# Design review: a minibinder against a minor curlin subunit

The target is the minor curlin subunit from Halomonadaceae, a protein of the family that forms bacterial curli fibres. The site was a pair of strands at its C-terminal end and the turn joining them.

Target sequence: MKTSALALLLGSCFMAPIAMAEDLAIGSELEPSSAAVYRQGGNALELQQEGAFNRAGSYQWGQSNTAIVAQSGHANVAQTTQRGYANEAAILQSGSYLHADITQSGIGHDAEIIQSGYAKEASIDQQGIAGNVRVVQLSSSNTPVTVTQYAKGRMNVQVIQH

Starting binder: DEENKVKIQLDGMIFGLETDKDDIDFQITQKDGKLTARLNGKEFEIKGAEQAPELFKKILKALEQ

Predicted structure:
């Protein structure tokens, strides 16, 4: 059991040694900018937030998982959840009311969501080994994108909206 | 089968690929409402939901090459 945090939320904190991930929303709600790097248990999270009311959460379970979240603008939401080994996630948001979610379970996954503009929504869910997914939303349209990947070997998937 | 599998949901459409091949590069591009799929260098124009089954067959065939 990791000793970093006690899950304070009632209900279902089931010996979640990654309870520190639930508090990543701390720096985003009130002030114009913050930057932080968290390293624990071989996992790493880099968080940069500029503007107001941006929220970010990152849950990392296992080892050598890396997450980067950079939010610029207003009321953007980013969530990463990584379970396993050597998974990499990146969320870059520039604009307002953007929503991005990356979930990785397994080994060696790489996921990236890049959003610019207003009211975009994207999610990536990866399972297995060595999946690679990139979603880029730059168009004036706010059509949602969902990518679900179960990878056995190198599989690179991209969705680009411009 | 427990091979490579991806499902992409976009613009009211679902694009799926399942294969036992590795080294897959699969891309969906939407520009000005126009959809294009690319698989390992081969491009396929997507002209609407009623053509998705035929597109899926072409994608699977390209993987056999």
């Amino acid at each position: 059991m990791k000793t970093s945090a006690l899950a304070l939320l009632l209900g279902s904190c089931f010996m979640a040694p990654i309870a520190m991930a639930e508090d990543l929303a701390i720096g985003s709600e009130l002030e114009p900018s913050s930057a932080a790097v968290y390293r624990q248990g071989g996992n790493a999270l880099e968080l940069q937030q500029e503007g107001a009311f941006n929220r970010a959460g990152s849950y990392q379970w296992g080892q050598s998982n890396t997450a980067i979240v950079a939010q610029s603008g207003h009321a953007n939401v980013a969530q990463t959840t990584q379970r396993g080994y050597a998974n990499e996630a990146a969320i870059l948001q520039s604009g307002s009311y953007l929503h991005a979610d990356i979930t990785q379970s397994g080994i060696g996954h790489d996921a990236e969501i890049i959003q610019s503009g207003y009211a975009k929504e994207a999610s990536i869910d990866q399972q297995g080994i060595a999946g690679n997914v990139r979603v880029v939303q730059l168009s004036s349209s706010n059509t949602p994108v969902t990518v679900t990947q179960y990878a056995k070997g190198r599989m690179n998937v991209q969705v680009i909206q411009h | 089968d427990e091979e490579n599998k991806v499902k992409i949901q976009l613009d009211g459409m679902i694009f799926g690929l399942e294969t036992d091949k590795d080294d897959i590069d699969f891309q969906i591009t939407q520009k000005d409402g126009k959809l294009t799929a690319r698989l390992n260098g081969k491009e396929f124009e997507i002209k609407g939901a009623e053509q998705a089954p035929e597109l899926f067959k072409k994608i699977l065939k390209a993987l056999e090459q």

Nothing here was assayed: the structures and all effects on binding were predictions from a model.

The 65-residue binder laid its first strand along the target's Thr146 to Tyr150, and its third along Arg154 to His162. Below, residues numbered above 65 belong to the target and the rest to the binder. Each step applied several edits together to the best design so far, called the reference.

## The target's turn and flanking strands

Step 1 made N4M, I28L and L60Q. The binder's Asn4 had hydrogen-bonded to the backbone of the target's Lys152 and Gly153 and touched Met155. Ile28 had backbone bonds to Gln158 and Ile160, and Leu60 had no lasting target contact. Predicted affinity increased, and this design became the reference. Met4 lay across Ala151, Lys152, Gly153 and Met155, while Leu28 kept the pairing and Gln60 stayed clear. A flexible nonpolar chain may suit the turn, although a few contacts elsewhere lapsed and no edit was isolated.

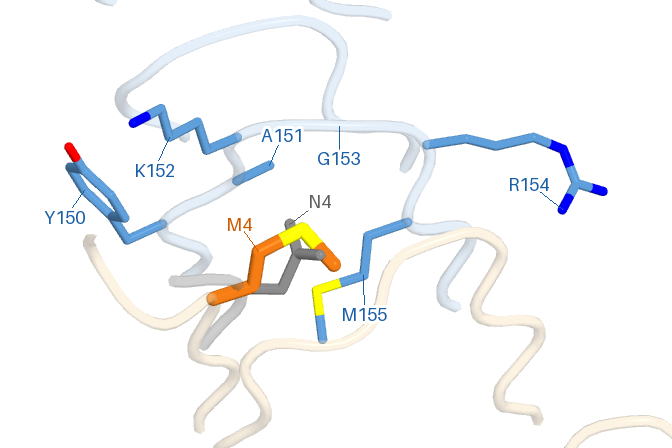
N4M beside target residues Tyr150 to Met155, with the old side chain gray, the new one orange and the target's residues blue. Dashes in these pictures mark polar contacts in a single prediction; a bond that most other predictions lack is treated as absent in the text.

Step 2 combined I24V, F26V and Q27N. Ile24 had rested on the target's Met155, Phe26 had paired with Asn156 and Gln158, and Gln27 had lain against Gln158 and Ile160. The modelled grip was much looser than the reference's. The backbone bonds survived and Val26 met Val157, but Asn27 traded its packing for a hydrogen bond to Gln158. Shortening three side chains may have left this strand underpacked.

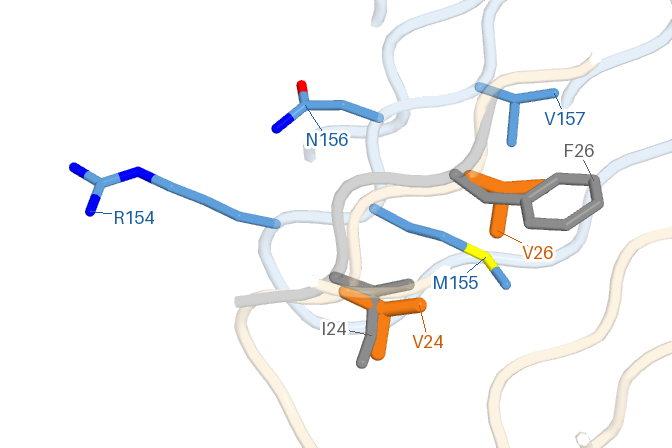
I24V and F26V beside target residues Arg154 to Val157.

Step 3 introduced M4A, I8F and L28I. Met4 had covered the turn, Ile8 had touched the target's Val147 and Val159, and Leu28 had bonded through its backbone. Swapped into the reference, these edits impaired predicted binding. Ile28 paired as before and Phe8 added Val157, but Ala4 retained only Met155. A methyl group was probably too short to cover the turn.

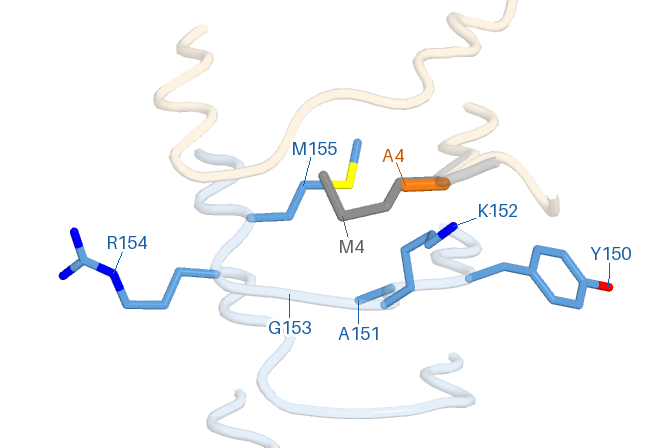
M4A with target residues Tyr150 to Met155.

Step 4 tried D11A, Q30F and K31R. Asp11 had touched the target's Thr143, Gln30 had hydrogen-bonded to Gln161, and Lys31 had leaned on His162. According to the model, binding was essentially unaffected, so the reference stayed. Ala11 merely grazed the target, Arg31 kept His162, and Phe30 lost the Gln161 bond while retaining its backbone pairing. New contacts, including Leu10 with Val159 and Thr29 with Ile160, may have compensated.

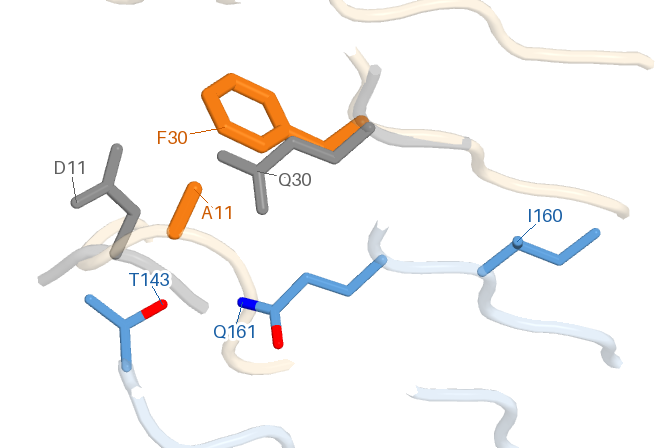
Q30F and D11A near the target's Thr143, Ile160 and Gln161.

Step 5 made M4Y, K5E and D22N. Beside Met4 on the turn, Lys5 had paired with the target's Tyr150, while Asp22 had only brushed Arg154. Predicted affinity fell sharply. Glu5 kept its pairing and touched Met155, and Asn22 made no persistent contact. Tyr4 left the turn and only skimmed Tyr150, suggesting that a rigid ring could not settle where methionine had.

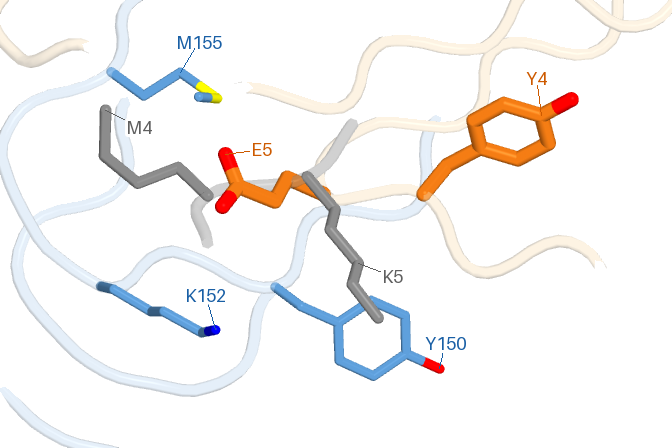
M4Y and K5E with the target's Tyr150, Lys152 and Met155, the old binder laid onto the new pose.

Step 6 brought E2D, Q9M and D32E. Glu2 had touched and hydrogen-bonded to the target's Tyr150, Gln9 had paired with Thr146, and Asp32 had grazed His162. The binder was predicted to hold about as tightly as the reference, which was retained. Asp2 formed a salt bridge with Lys152 instead, Met9 added packing against Thr146, and Glu32 remained marginal. These peripheral exchanges may have balanced out.

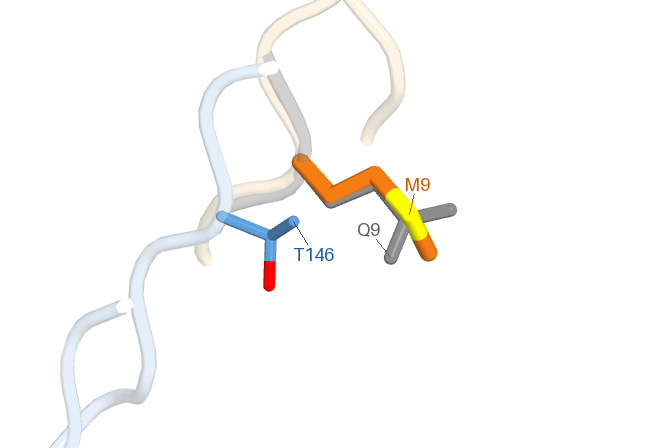
Q9M beside the target's Thr146.

## The nonpolar face and its borders

Step 7 combined M4I, V6I and I8V. Val6 had contacted the target's Met155 and Val157, between Met4 on the turn and Ile8 on Val147 and Val159. These edits greatly impaired computed binding. Ile6 and Val8 kept their partners, but Ile4 lost the turn and scarcely reached Tyr150. Branching close to the backbone may have denied it methionine's fit.

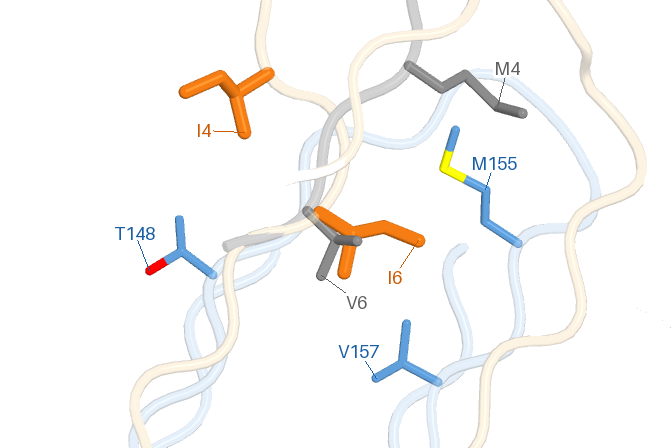
M4I and V6I with the target's Thr148, Met155 and Val157, the old binder laid onto the new pose.

Step 8 applied D11E, D22E and I24L. Asp11 had rested on the target's Thr143, Asp22 had brushed Arg154, and Ile24 had touched Met155. The model indicated a large decrease in binding. Glu11 gained a hydrogen bond to Thr143, Glu22 stayed marginal and Leu24 kept its contacts, but neighbouring Asp23 lost its backbone bond to Arg154. The start of the third strand may have been disturbed.

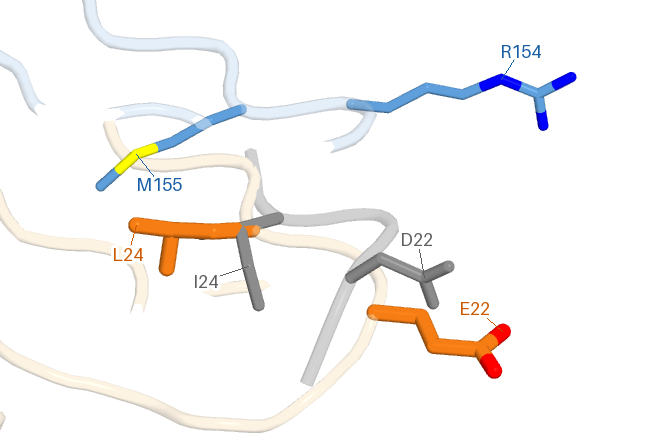
I24L and D22E near the target's Arg154 and Met155.

Step 9 made Q9E, L10F and D11V. Gln9 had paired with the target's Thr146, Leu10 had touched Val145 and Gln161, and Asp11 had met Thr143. As a result, predicted affinity decreased. Glu9 added packing against Thr146 and Phe10 reached Val159, while Val11 nearly lost Thr143. With contacts mostly gained, the cause was unclear.

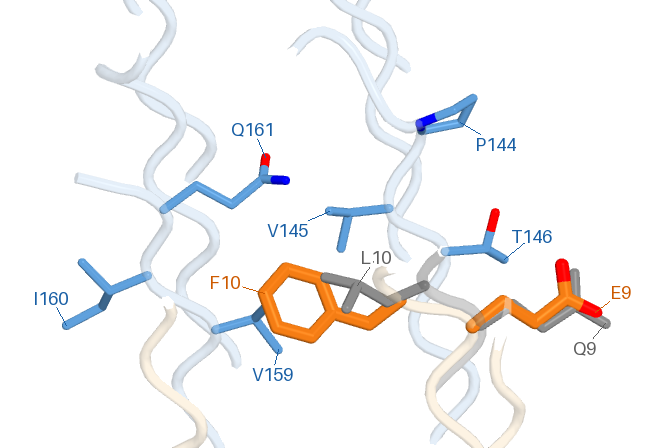
L10F and Q9E with target residues Pro144 to Thr146 and Val159 to Gln161.

Step 10 tried L10M, D11E and D25H. Leu10 had bridged the target's Val145 and Gln161, Asp11 had touched Thr143, and Asp25 had skimmed Asn156. The predicted grip was far looser than the reference's. Glu11 kept Thr143 and His25 settled against Asn156, but Met10 lost Val145. That nonpolar contact may have mattered, though it seemed little to explain so large a drop.

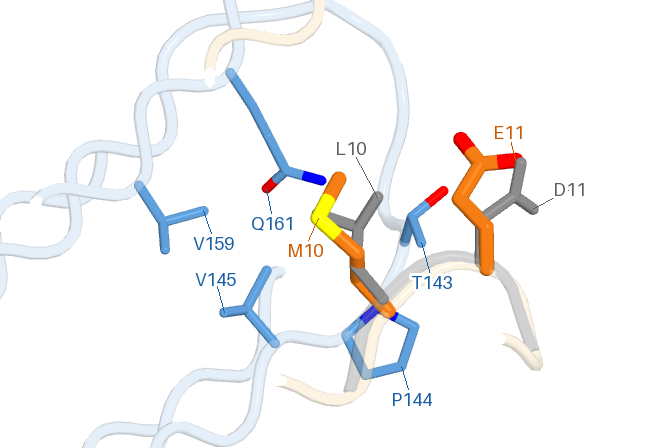
L10M and D11E with target residues Thr143 to Val145, Val159 and Gln161.

Step 11 introduced K5R, D22N and F26I. Lys5 had paired with the target's Tyr150, Asp22 had grazed Arg154, and Phe26 had paired with Asn156 and Gln158. The combination impaired modelled binding. All the pairing persisted, Arg5 added packing against Tyr150, and Asn22 remained peripheral. The contacts offered no explanation, though Phe26's ring may have supported the binder's own fold.

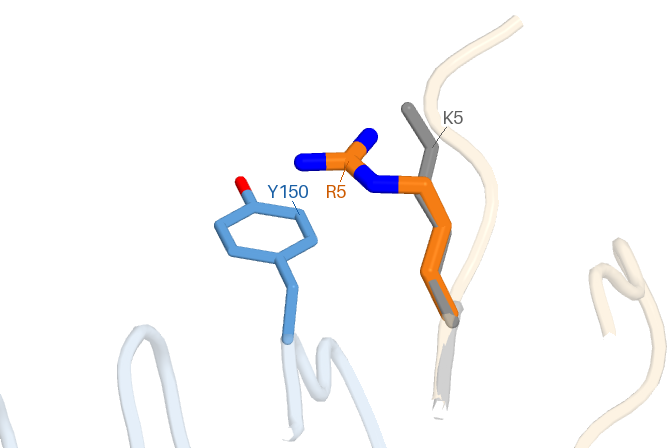
K5R beside the target's Tyr150.

Step 12 combined I8L, D11E and D25F. Ile8 had rested on the target's Val147 and Val159, Asp11 on Thr143, and Asp25 only lightly on Asn156. According to the model, binding decreased greatly. Leu8 and Glu11 kept their partners and Phe25 lay against Asn156 and Gln158, while Leu10 lost Gln161. D11E had now accompanied three large losses, making it a suspect, although it was never tested alone.

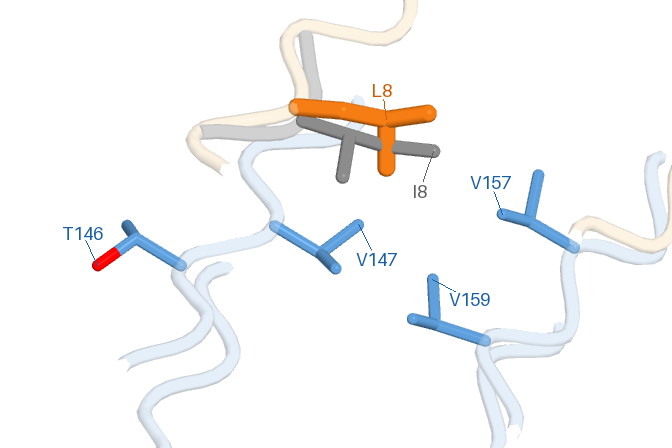
I8L with the target's Thr146, Val147, Val157 and Val159.

Step 13 made V6Y, D22E and D23E. Val6 had sat against the target's Met155 and Val157, Asp22 had brushed Arg154, and Asp23 had held that arginine by a backbone bond and a salt bridge. Predicted affinity dropped steeply. Glu22 stayed marginal and Glu23 kept only the salt bridge. Tyr6 retained valine's partners, but Met4 lost Ala151, Lys152 and Gly153, suggesting that the bulky ring displaced it.

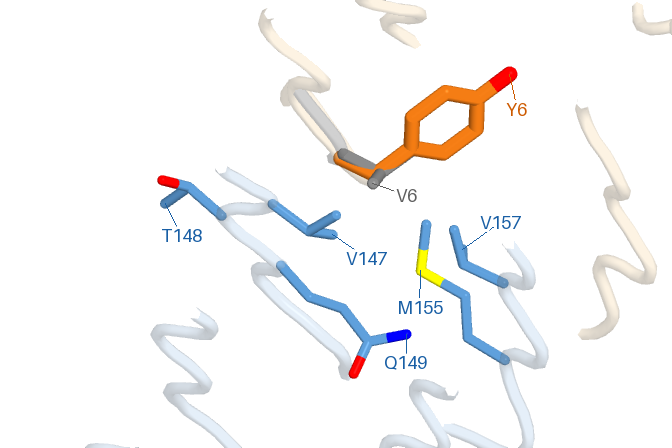
V6Y with target residues Val147 to Gln149, Met155 and Val157.

Step 14 applied E3A, V6G and T29G. Val6 had contacted the target's Met155 and Val157, whereas Glu3 had only grazed Tyr150, and Thr29 had skimmed Ile160 and His162. The binder was predicted to grip far more loosely than the reference. The model could not place it reliably, so its contacts were unknown. Glycine in both pairing strands plausibly made them too flexible, besides removing Val6's nonpolar side chain.

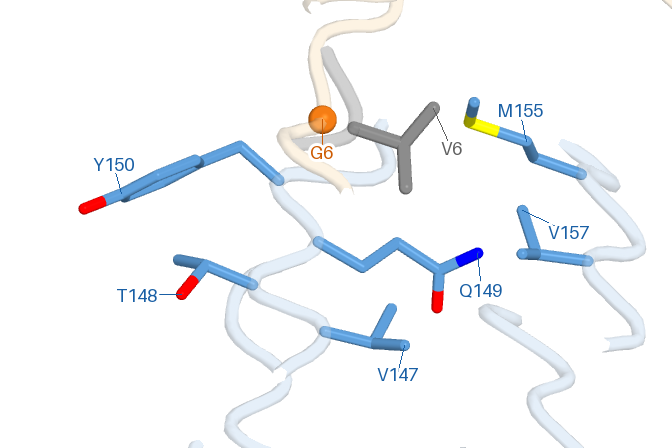
V6G with target residues Val147 to Tyr150, Met155 and Val157.

## The paired edges, from Thr146 to His162

Step 15 brought E3N, Q9T and I24M. Glu3 had brushed the target's Tyr150, Gln9 had paired with Thr146, and Ile24 had paired with Arg154 and Asn156 while touching Met155. These edits boosted predicted binding, and the design became the reference. Asn3 stayed marginal, and Thr9 and Met24 kept their predecessors' contacts. Nearby, Asp22 took over Asp23's backbone bond to Arg154, Asp23 added packing against that arginine, and Glu2 bonded to the backbone of Lys152. Threonine's preference for strands may have helped, as may an unbranched chain fitting Met155 better than valine, leucine or isoleucine had.

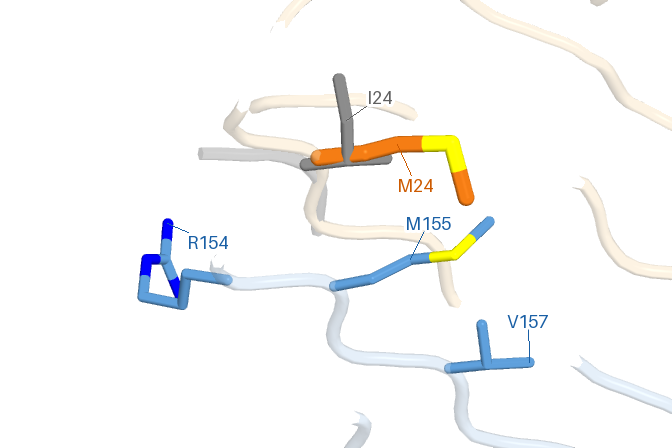
I24M with the target's Arg154, Met155 and Val157.

Step 16 combined D23E, Q27K and Q30F. Asp23 had lain against the target's Arg154 in a salt bridge, Gln27 had touched Gln158 and Ile160, and Gln30 had hydrogen-bonded to Gln161. The model indicated decreased binding. Lys27 kept its partners, Phe30 lost the Gln161 bond, and Glu23 scarcely met Arg154. Since Q30F had been tolerated in step 4, the lost salt bridge or the new lysine seemed likelier causes.

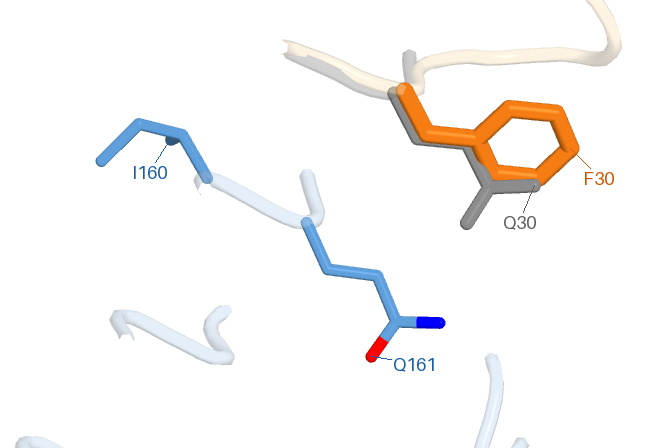
Q30F beside the target's Ile160 and Gln161.

Step 17 made K5R, D25N and E45I. Lys5 had paired with the target's Tyr150, Asp25 had lightly touched Arg154 and Asn156, and Glu45 had stood apart from the interface. Predicted affinity decreased. Arg5 again added packing against Tyr150, Ile45 stayed clear, and Asn25 grazed only Asn156. Removing a negative charge near Arg154 may have contributed.

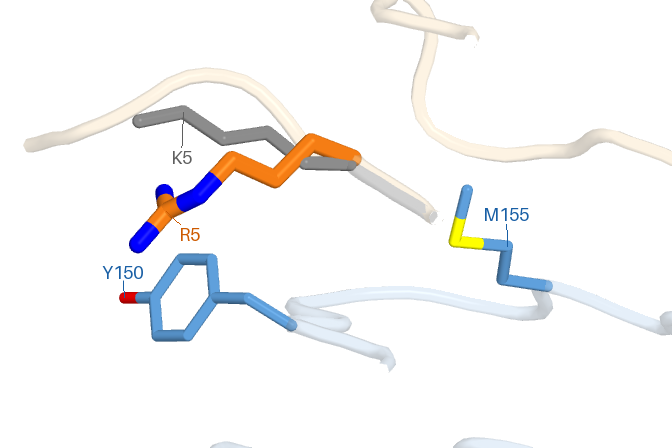
K5R with the target's Tyr150 and Met155.

Step 18 tried F26L, Q27K and Q30F. Phe26 had paired with the target's Asn156 and Gln158, Gln27 had touched Gln158 and Ile160, and Gln30 had bonded to Gln161. The modelled grip was looser than the reference's. Leu26 and Lys27 preserved their contacts, while Phe30 again lost the Gln161 bond and Asp11 left Thr143. Every design replacing Phe26 or Gln27 had lost ground, but their separate roles remained unresolved.

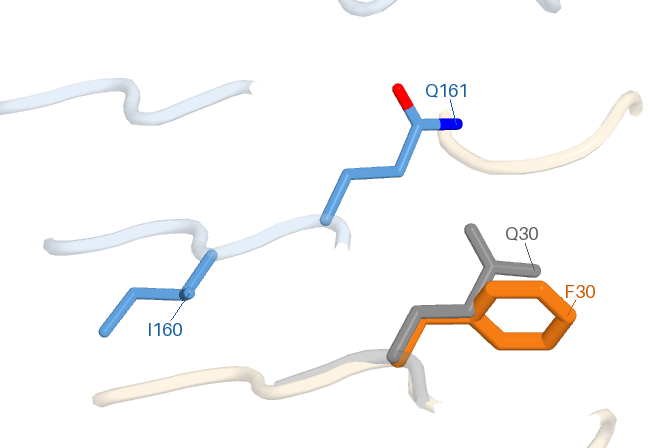
Q30F with the target's Ile160 and Gln161.

## The whole interface

The best design came from step 15 and carried E3N, N4M, Q9T, I24M, I28L and L60Q. It was predicted to bind better than the starting design, with a confidently modelled interface.

Final binder: DENMKVKITLDGMIFGLETDKDDMDFQLTQKDGKLTARLNGKEFEIKGAEQAPELFKKIQKALEQ

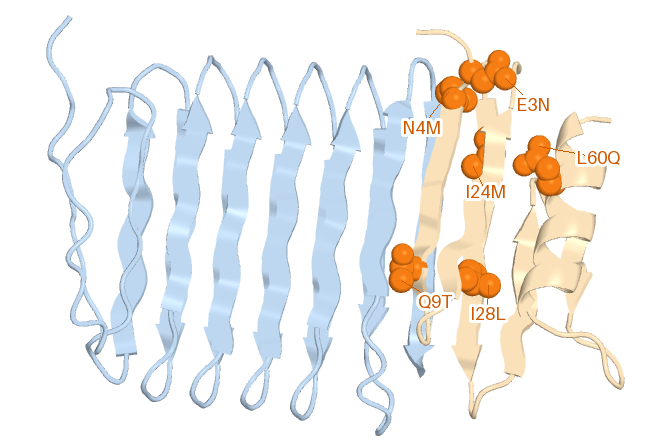
The whole final complex, with the target pale blue, the binder pale orange and the side chains that differ from the start as orange spheres.

The predictions favored a binder that paired with both target strands. Binder positions 5, 7 and 9 bonded to the backbone of the target's Tyr150, Thr148 and Thr146, while positions 22, 24, 26, 28 and 30 ran from Arg154 to His162.

Between those edges, the model preferred nonpolar side chains of particular shapes: methionine at 4 over the turn, methionine at 24 against Met155, valine at 6 on Met155 and Val157, isoleucine at 8 on Val147 and Val159, and leucine at 10 by Gln161. It also favored keeping Asp23 for the salt bridge to Arg154, along with Asp25, Phe26 and Gln27. Positions 2 and 30 to 32 appeared more tolerant.

The predictions argued against small, branched or aromatic replacements for Met4, tyrosine at 6, glycine in the pairing strands, and glutamate at 11, 22 or 23. Extra contacts alone often brought no predicted gain. Because edits always came in groups, each single-position preference remained an inference.